User: The target is a putative ATP-dependent zinc protease domain-containing protein from Alphaproteobacteria, possibly a single domain of it.

Target sequence: MKACLIIGWREWVALPDLGIGAIKAKIDTGAATSALHAYKIRIEENPEGTVAHFCVHPRIRRRRPEILCSAPVHDIRTVRSSNGQSEQRIVVKTGLTLGPYTRPILLTLTNRDEMTFRMLIGREALRDRYVVNSAHSYSLNHEDLDNG

Starting minibinder, 74 residues: QPPLTEEEELVEEFKRVAKYFVTNGRYDHILQYLAADESEKELKKLIEVFFEKYGKKMVYERDENGKFRVRLVQ

Structure prediction before any mutation:
């Protein structure tokens, strides 16, 4: 059995390639792919590849900062809602820092107002490195952080 | 107990961010977090908080686009 880092159900993480030094993330084992709340999402097609441009507010209760981000598009996925309508989901590739590791992940951009976290971390990003302890929050330094 | 002011909330959040990344040796993420601040007043306050807690001095300047650039002074 591989030695895995134990993480809480929510953690501070970084998305350094997006200019985001800290953002709160919820661990969502119900999702395969991670998601980031973003807005003003647009696609730029270049001969070298497709790039997504978007904005992020990493602090939930504040208007600032607004971070202007870009990342290479990995995939654009078509999904169907229950009413038969098709939607496109833009998937980007970017680095995620979670604890001592910074690793590339796939990250779905979503413009849903209903997220209580800007970022959700799915199973693909956790694979082979992390085990979730649902009783802990913000615990990557092995402290139980209940004030936050 | 009384609710925190906006400044107190900012400082408390920063203390958690800083503790988290200092413990993991990731000063780069702290610098990037601070560089995203759009308020010089708030940036100065957070730099003071970091010095008081960790004894490490940070300096900042605006770049050609008006964005803050923050670095450690050793």
């Amino acid at each position: 059995m591989k030695a895995c880092l134990i993480i809480g159900w929510r953690e501070w993480v970084a998305l350094p390639d997006l200019g985001i030094g800290a953002i709160k993330a919820k661990i969502d084992t119900g999702a395969a792919t991670s998601a980031l709340h973003a807005y003003k999402i647009r696609i730029e097609e270049n001969p070298e590849g497709t790039v997504a441009h978007f904005c992020v507010h990493p602090r939930i209760r504040r208007r600032r900062p607004e971070i202007l981000c870009s990342a290479p598009v990995h995939d654009i996925r078509t999904v169907r809602s229950s009413n038969g309508q098709s939607e496109q989901r833009i998937v980007v590739k970017t680095g995620l820092t979670l604890g001592p590791y910074t690793r590339p992940i796939l990250l779905t951009l979503t413009n849903r107002d209903e997220m209580t976290f800007r970022m959700l971390i799915g199973r693909e990003a956790l694979r082979d490195r992390y085990v979730v302890n649902s009783a802990h929050s913000y615990s990557l330094n092995h402290e139980d952080l209940d004030n936050g | 107990q009384p609710p925190l002011t906006e400044e107190e909330e900012l400082v408390e959040e920063f203390k958690r961010v800083a503790k988290y990344f200092v413990t993991n040796g990731r000063y780069d993420h702290i610098l990037q977090y601070l560089a995203a601040d759009e308020s010089e007043k708030e940036l100065k306050k957070l730099i003071e908080v970091f010095f008081e807690k960790y004894g490490k001095k940070m300096v900042y300047e605006r770049d050609e686009n008006g964005k803050f650039r923050v670095r450690l002074v050793q």

What site does it occupy?

Advisor: The binder's first helix lies against target Trp12, Ala22 and Leu140. Its second helix covers target Pro16 and Gly21, and binder glutamates face an arginine-rich target loop spanning Arg59 to Arg64. All structures and binding changes here are computed, with no measurement to confirm them.

User: Is binding lost with the binder edits E13V/F21Y?

Advisor: Yes, predicted binding declines sharply. In the starting binder, Glu13 rests against target Trp12, and Phe21 against target Ala22. The mutant cannot be placed reliably, and neither edit can be blamed separately. The start remains the working design.

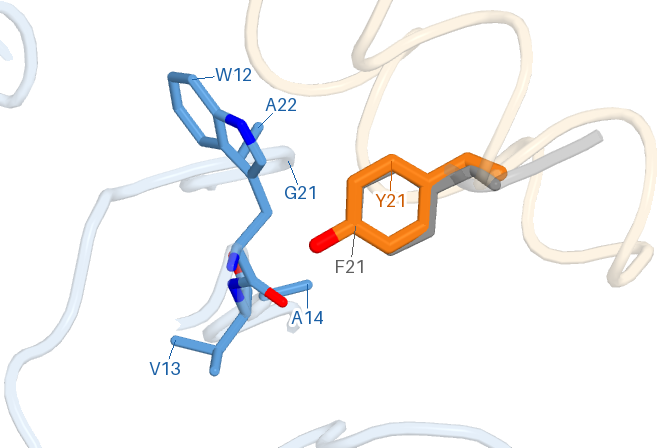
F21Y is laid onto the earlier design's pose, with the old side chain gray, the new one orange, and target residues including Trp12, Val13 and Ala22 blue. Each close-up shows one of several predicted models, with close polar atoms joined by dashes; the discussion ignores those that don't recur across predictions.

User: Is binding preserved in the R26V/Y33W mutant?

Advisor: No, it's predicted to be greatly reduced. The binder's loop residue Arg26 donates a hydrogen bond to target Thr102, and its second-helix Tyr33 bonds to target Arg59 while covering Gly21 and Ala22. Lost bonds or tryptophan's bulk could be responsible, but there is no dependable pose to check.

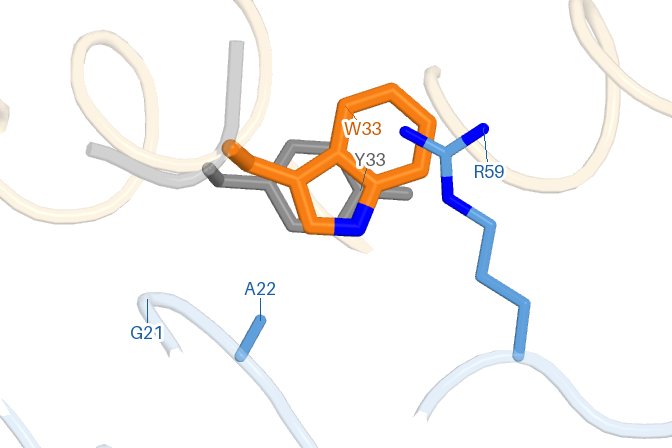
Y33W is shown with target Gly21, Ala22 and Arg59.

User: Would N24S/E42W help or hurt?

Advisor: Hurt, by prediction. Binder Asn24 only grazes target Leu140, whereas Glu42, on the third helix, forms salt bridges with target Arg62 and Arg64. Losing that charge pairing is a plausible cost, though the mutant's placement is uncertain.

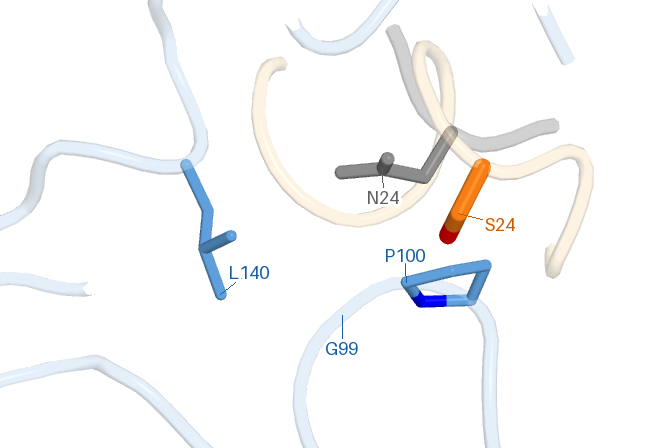
N24S is shown with target Gly99, Pro100 and Leu140.

User: What's your verdict on F21L: a help, a hindrance, or neither?

Advisor: A large predicted hindrance. Binder Phe21 sits against target Ala22, and with leucine no clear pose emerges. Both are hydrophobic, so the ring's size and flat shape probably matter.

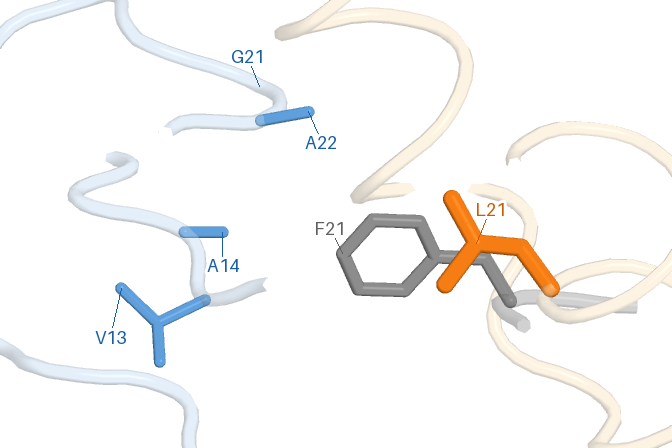
F21L is laid onto the earlier design's pose beside target Val13, Ala14, Gly21 and Ala22.

User: Is binding lost with R16E?

Advisor: No, a gain is predicted. On the first helix, Arg16 touches target Asn147, while Glu16 lies against target Trp12. Binder Glu13 also gains a salt bridge to target Arg59. An acid probably suits this basic surface, which includes nearby target Lys24. This becomes the working design.

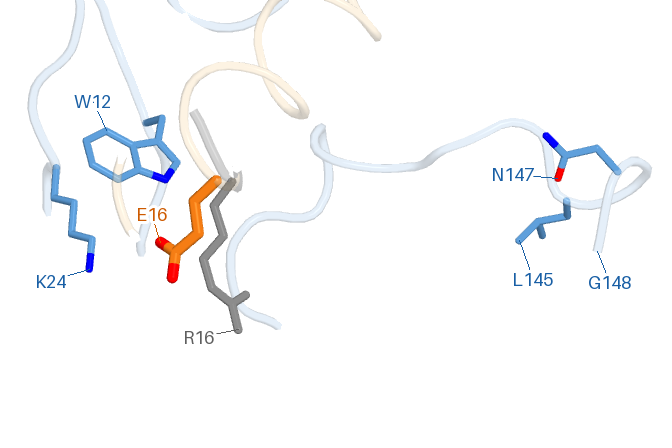
R16E is shown with target Trp12, Lys24 and Asn147.

User: Is binding preserved with E9I/V17I?

Advisor: Yes, essentially preserved in the prediction. Binder position 9 has no stable contact either way, and Ile17 meets target Trp12 and Ala22 as valine does. The extra carbon seems to add little, and neither edit is kept.

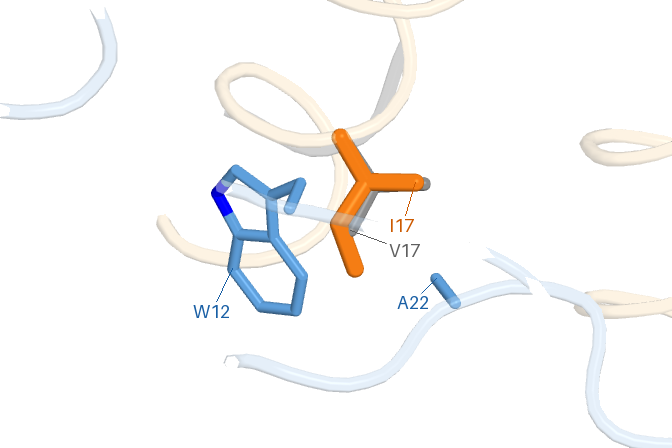
V17I is shown with target Trp12 and Ala22.

User: Would V17M/N24L help or hurt?

Advisor: Help, as modelled. Binder Met17 keeps valine's partners, while Leu24 settles against target Gly99 and Leu140, which asparagine only brushes. Binder Phe21 also gains contact with target Trp12 and Val13. Better nonpolar packing may explain the gain, and both edits carry forward.

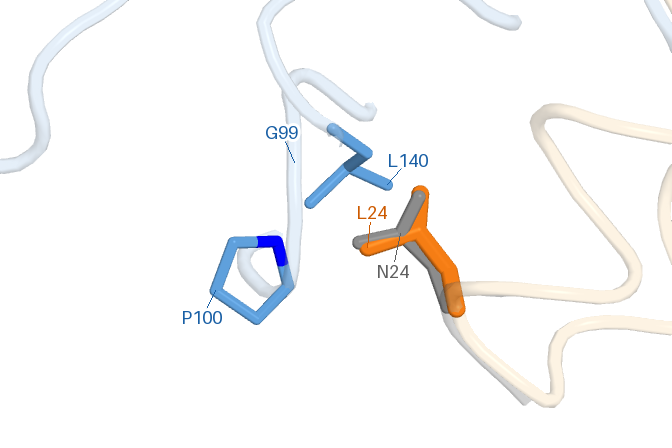
N24L is shown with target Gly99, Pro100 and Leu140.

User: Is E13D/Y33F a help, a hindrance, or neither?

Advisor: A predicted hindrance. Binder Asp13 retains the current glutamate's contacts with target Trp12 and Lys24. Binder Phe33 retains the ring packing but lacks the hydroxyl that bonds to target Arg59. Either that loss or the shorter acid could be responsible.

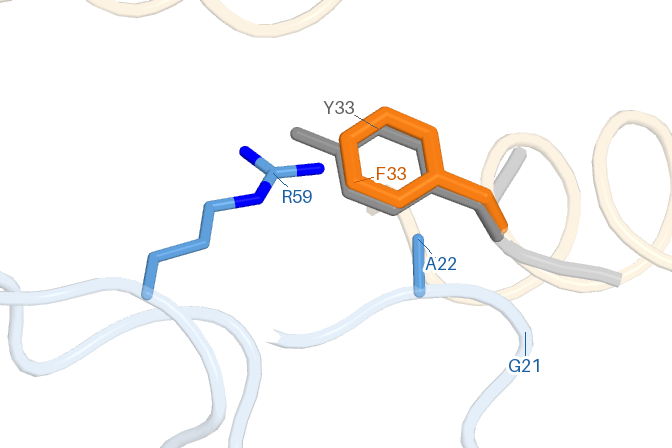
Y33F is shown with target Gly21, Ala22 and Arg59.

User: Is binding lost with H29S?

Advisor: No, predicted binding improves. On the second helix, His29 presses against target Ala14, Pro16 and Thr97, whereas serine hardly reaches the target. Contacts alone don't explain the gain, though a small residue may relieve crowding. Ser29 joins the working design.

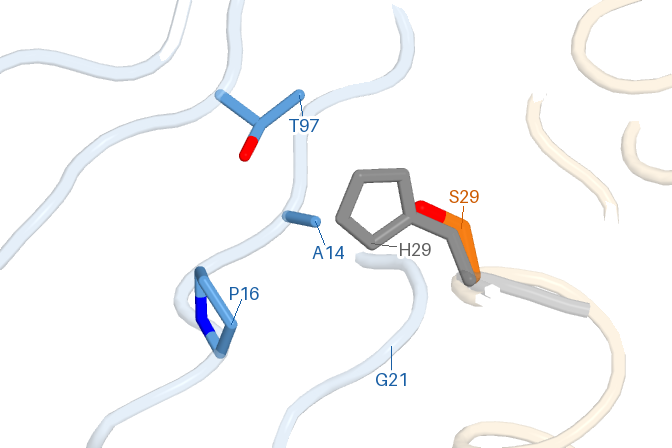
H29S is shown with target Ala14, Pro16, Gly21 and Thr97.

User: Is binding preserved in the Y20L mutant?

Advisor: No, it's expected to fall steeply. Binder Tyr20 hydrogen-bonds to target Glu11 and the Trp12 backbone, with its ring among target Trp12, Tyr138 and Leu140. Leucine offers neither hydroxyl nor ring, which may be why it yields no reliable pose.

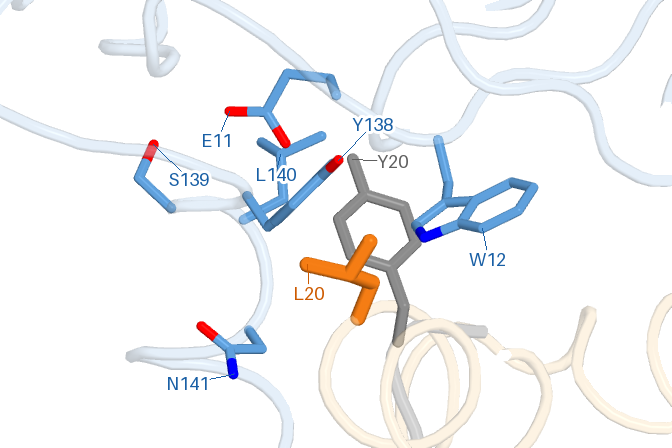
Y20L is shown with target Glu11, Trp12, Tyr138 and Leu140.

User: Would M17V help or hurt?

Advisor: Neither, really, by prediction. Both side chains contact target Trp12 and Ala22. Since this reversal changes so little, Leu24 probably supplies most of the V17M/N24L gain. Met17 stays.

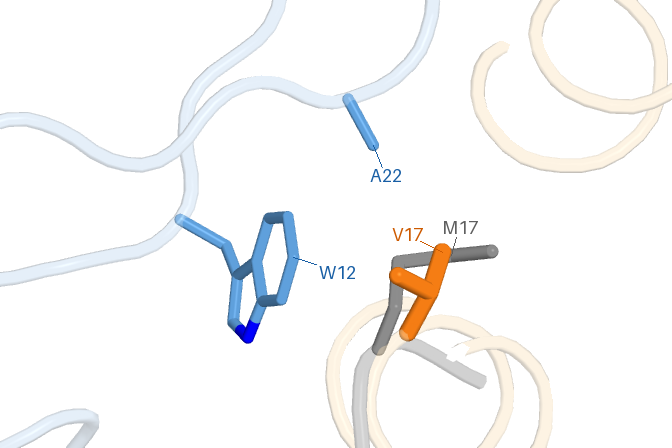
M17V is shown with target Trp12 and Ala22.

User: What's your verdict on F21Y/E38A?

Advisor: A major hindrance, as computed. Binder Tyr21 hydrogen-bonds to the target backbone at Val13 and Gly21 but loses phenylalanine's packing against target Trp12 and Val13. In a binder loop, Ala38 gives up glutamate's contacts with target Arg64, Pro65 and Glu66. The new bonds apparently don't repay the combined losses.

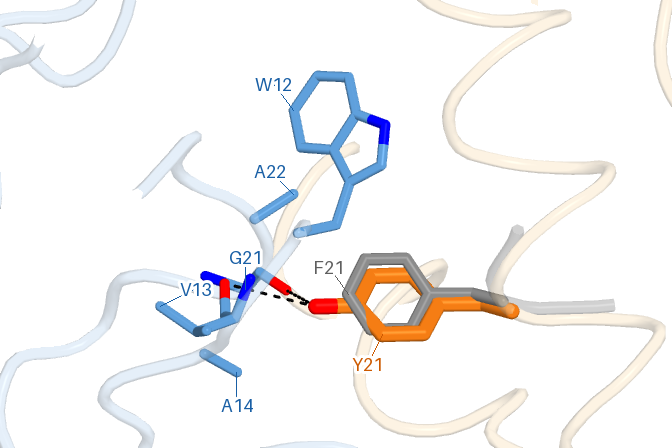
F21Y is shown with target Trp12, Val13, Gly21 and Ala22.

User: Is binding lost with Q32L/E38L?

Advisor: No, it's predicted to hold about level. Binder Leu32 trades glutamine's hydrogen bond to the target Pro16 backbone for nonpolar contact, and Leu38 only skims target Arg64. Unless the edits offset each other, Glu38 is dispensable, which points toward Tyr21 as the previous mutant's problem. Neither edit is kept.

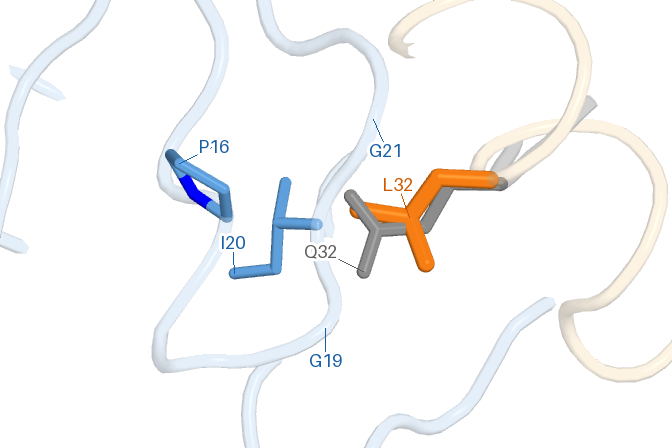
Q32L is shown with target Pro16, Gly19, Ile20 and Gly21.

User: Is binding preserved with L24H?

Advisor: No, modelled binding is reduced. Histidine keeps leucine's contacts with target Gly99 and Leu140, adds Pro100, and hydrogen-bonds to the Leu140 backbone. Those contacts don't explain the decline, but burying a polar ring in this nonpolar patch may be costly.

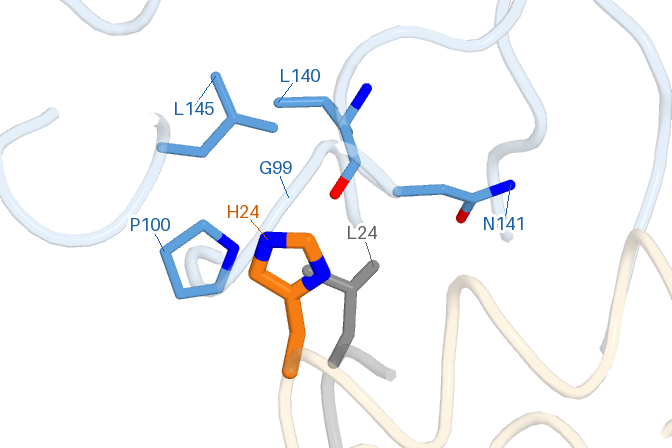
L24H is shown with target Gly99, Pro100 and Leu140.

User: Would Y20I/Y33Q help or hurt?

Advisor: Hurt badly, in the prediction. The binder loses the tyrosine that bonds to target Glu11 and Trp12, along with the one covering target Gly21 and Ala22, and no trustworthy pose remains. Given Y20L, the first loss might suffice.

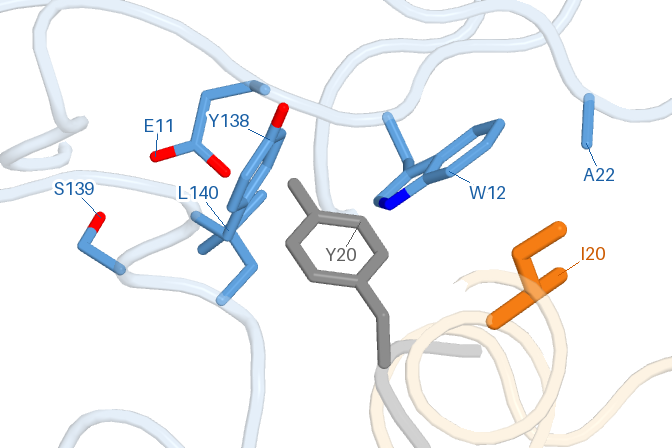
Y20I is shown with target Glu11, Trp12, Tyr138 and Leu140.

User: Is E16I/S29L a help, a hindrance, or neither?

Advisor: A large predicted hindrance. Binder Ile16 touches target Tyr138 but loses glutamate's contact with Trp12 and salt bridge to Lys24. Binder Leu29 fills histidine's former spot against target Ala14, Pro16 and Thr97. Lost charge and restored bulk may both contribute.

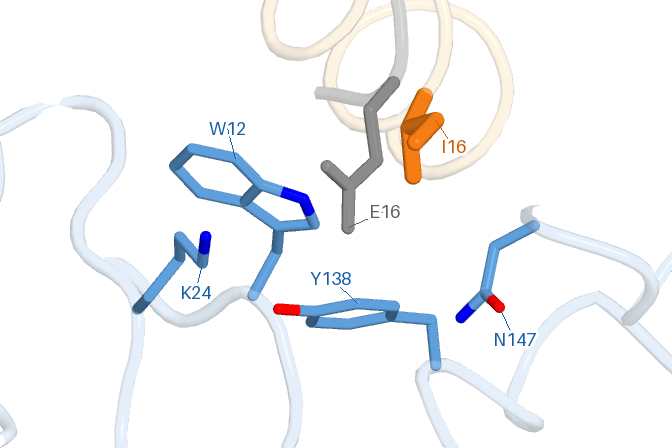
E16I is shown with target Trp12, Lys24 and Tyr138.

User: Is binding lost with E16Q/S29Y?

Advisor: Yes, computed binding declines. Binder Gln16 hydrogen-bonds to target Trp12 and Asn141 but cannot form the Lys24 salt bridge. Binder Tyr29 makes far more contact than serine, including a bond to target Thr97. Added contacts seem a poor substitute for an acid at binder position 16 and a small residue at 29.

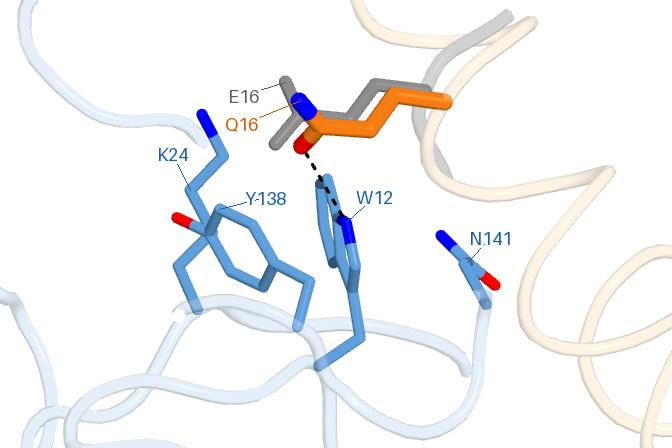
E16Q is shown with target Trp12, Lys24, Tyr138 and Asn141.

User: Is binding preserved in the L10A/D37W mutant?

Advisor: Preserved and improved, by prediction. In the binder's loop, Trp37 lies against target Arg59, replacing aspartate's salt bridge. First-helix position 10 makes only glancing contact before and after. An aromatic face can pair well with arginine's positive charge, though neither edit is tested alone. Both carry forward.

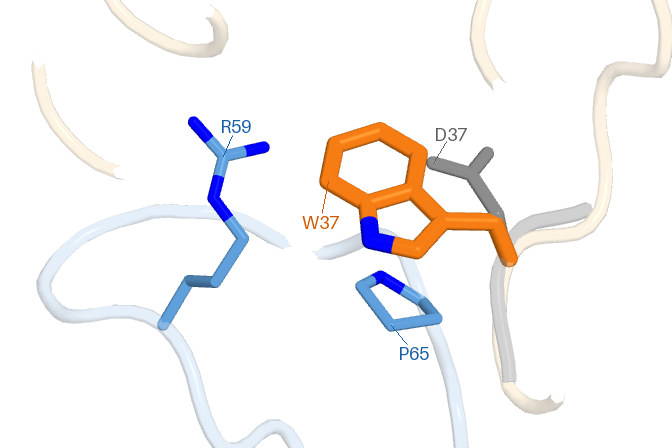
D37W is shown with target Arg59 and Pro65.

User: Would E16M/Q32W help or hurt?

Advisor: Hurt greatly, as modelled. Binder Met16 exchanges target Trp12 and the Lys24 salt bridge for contact with Tyr138. Binder Trp32 moves its hydrogen bond from the target's Pro16 backbone to Gly19 and also reaches Ala22 and Ile67. The missing acid is again a suspect, and the bulky ring may disturb neighbouring packing.

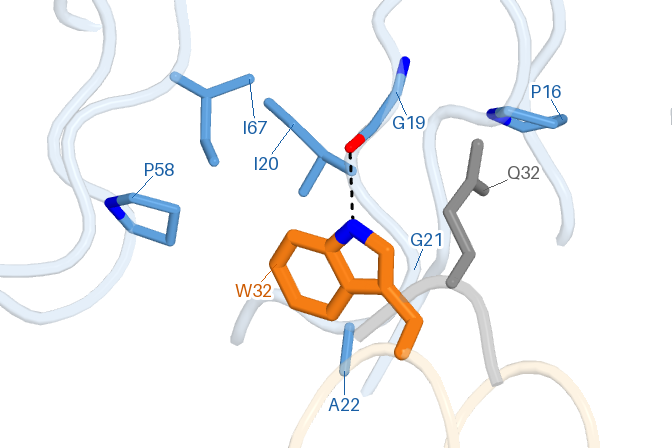
Q32W is shown with target Pro16, Gly19, Ala22 and Ile67.

User: Which design comes out best overall?

Advisor: The one carrying L10A/R16E/V17M/N24L/H29S/D37W. It is predicted to bind far better than the start, with a confidently modelled interface.

Its sequence: QPPLTEEEEAVEEFKEMAKYFVTLGRYDSILQYLAAWESEKELKKLIEVFFEKYGKKMVYERDENGKFRVRLVQ

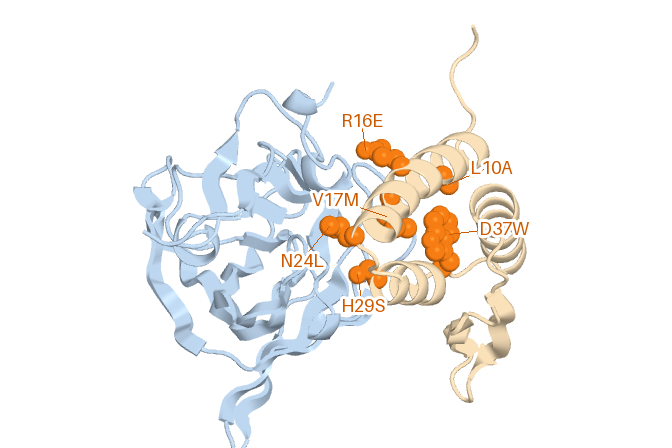
The whole final complex shows the target in pale blue and the binder in pale orange, with side chains that differ from the start as orange spheres.

User: What does this target want from a binder?

Advisor: The predictions favor two aromatic anchors on the binder's first helix: Tyr20, bonding to target Glu11 and the Trp12 backbone, and Phe21, against target Trp12, Val13 and Ala22. Around them, they favor an acid at binder position 16 near target Lys24, leucine at 24 against target Leu140, and a medium hydrophobic residue at 17, where valine, isoleucine and methionine all serve.

On the second helix, they favor a small residue at 29, while 32 tolerates glutamine or leucine. Binder Tyr33, Trp37 and Glu42 appear to suit the surface around the target's arginine-rich loop, although that evidence comes from paired edits.

The predictions argue against aliphatic replacements at binder positions 20 and 21 and histidine at 24, and less directly against tyrosine at 21, a neutral residue at 16 and bulk at 29. Several mutants add hydrogen bonds yet fare worse, so matching shape and charge appears to matter more than accumulating contacts.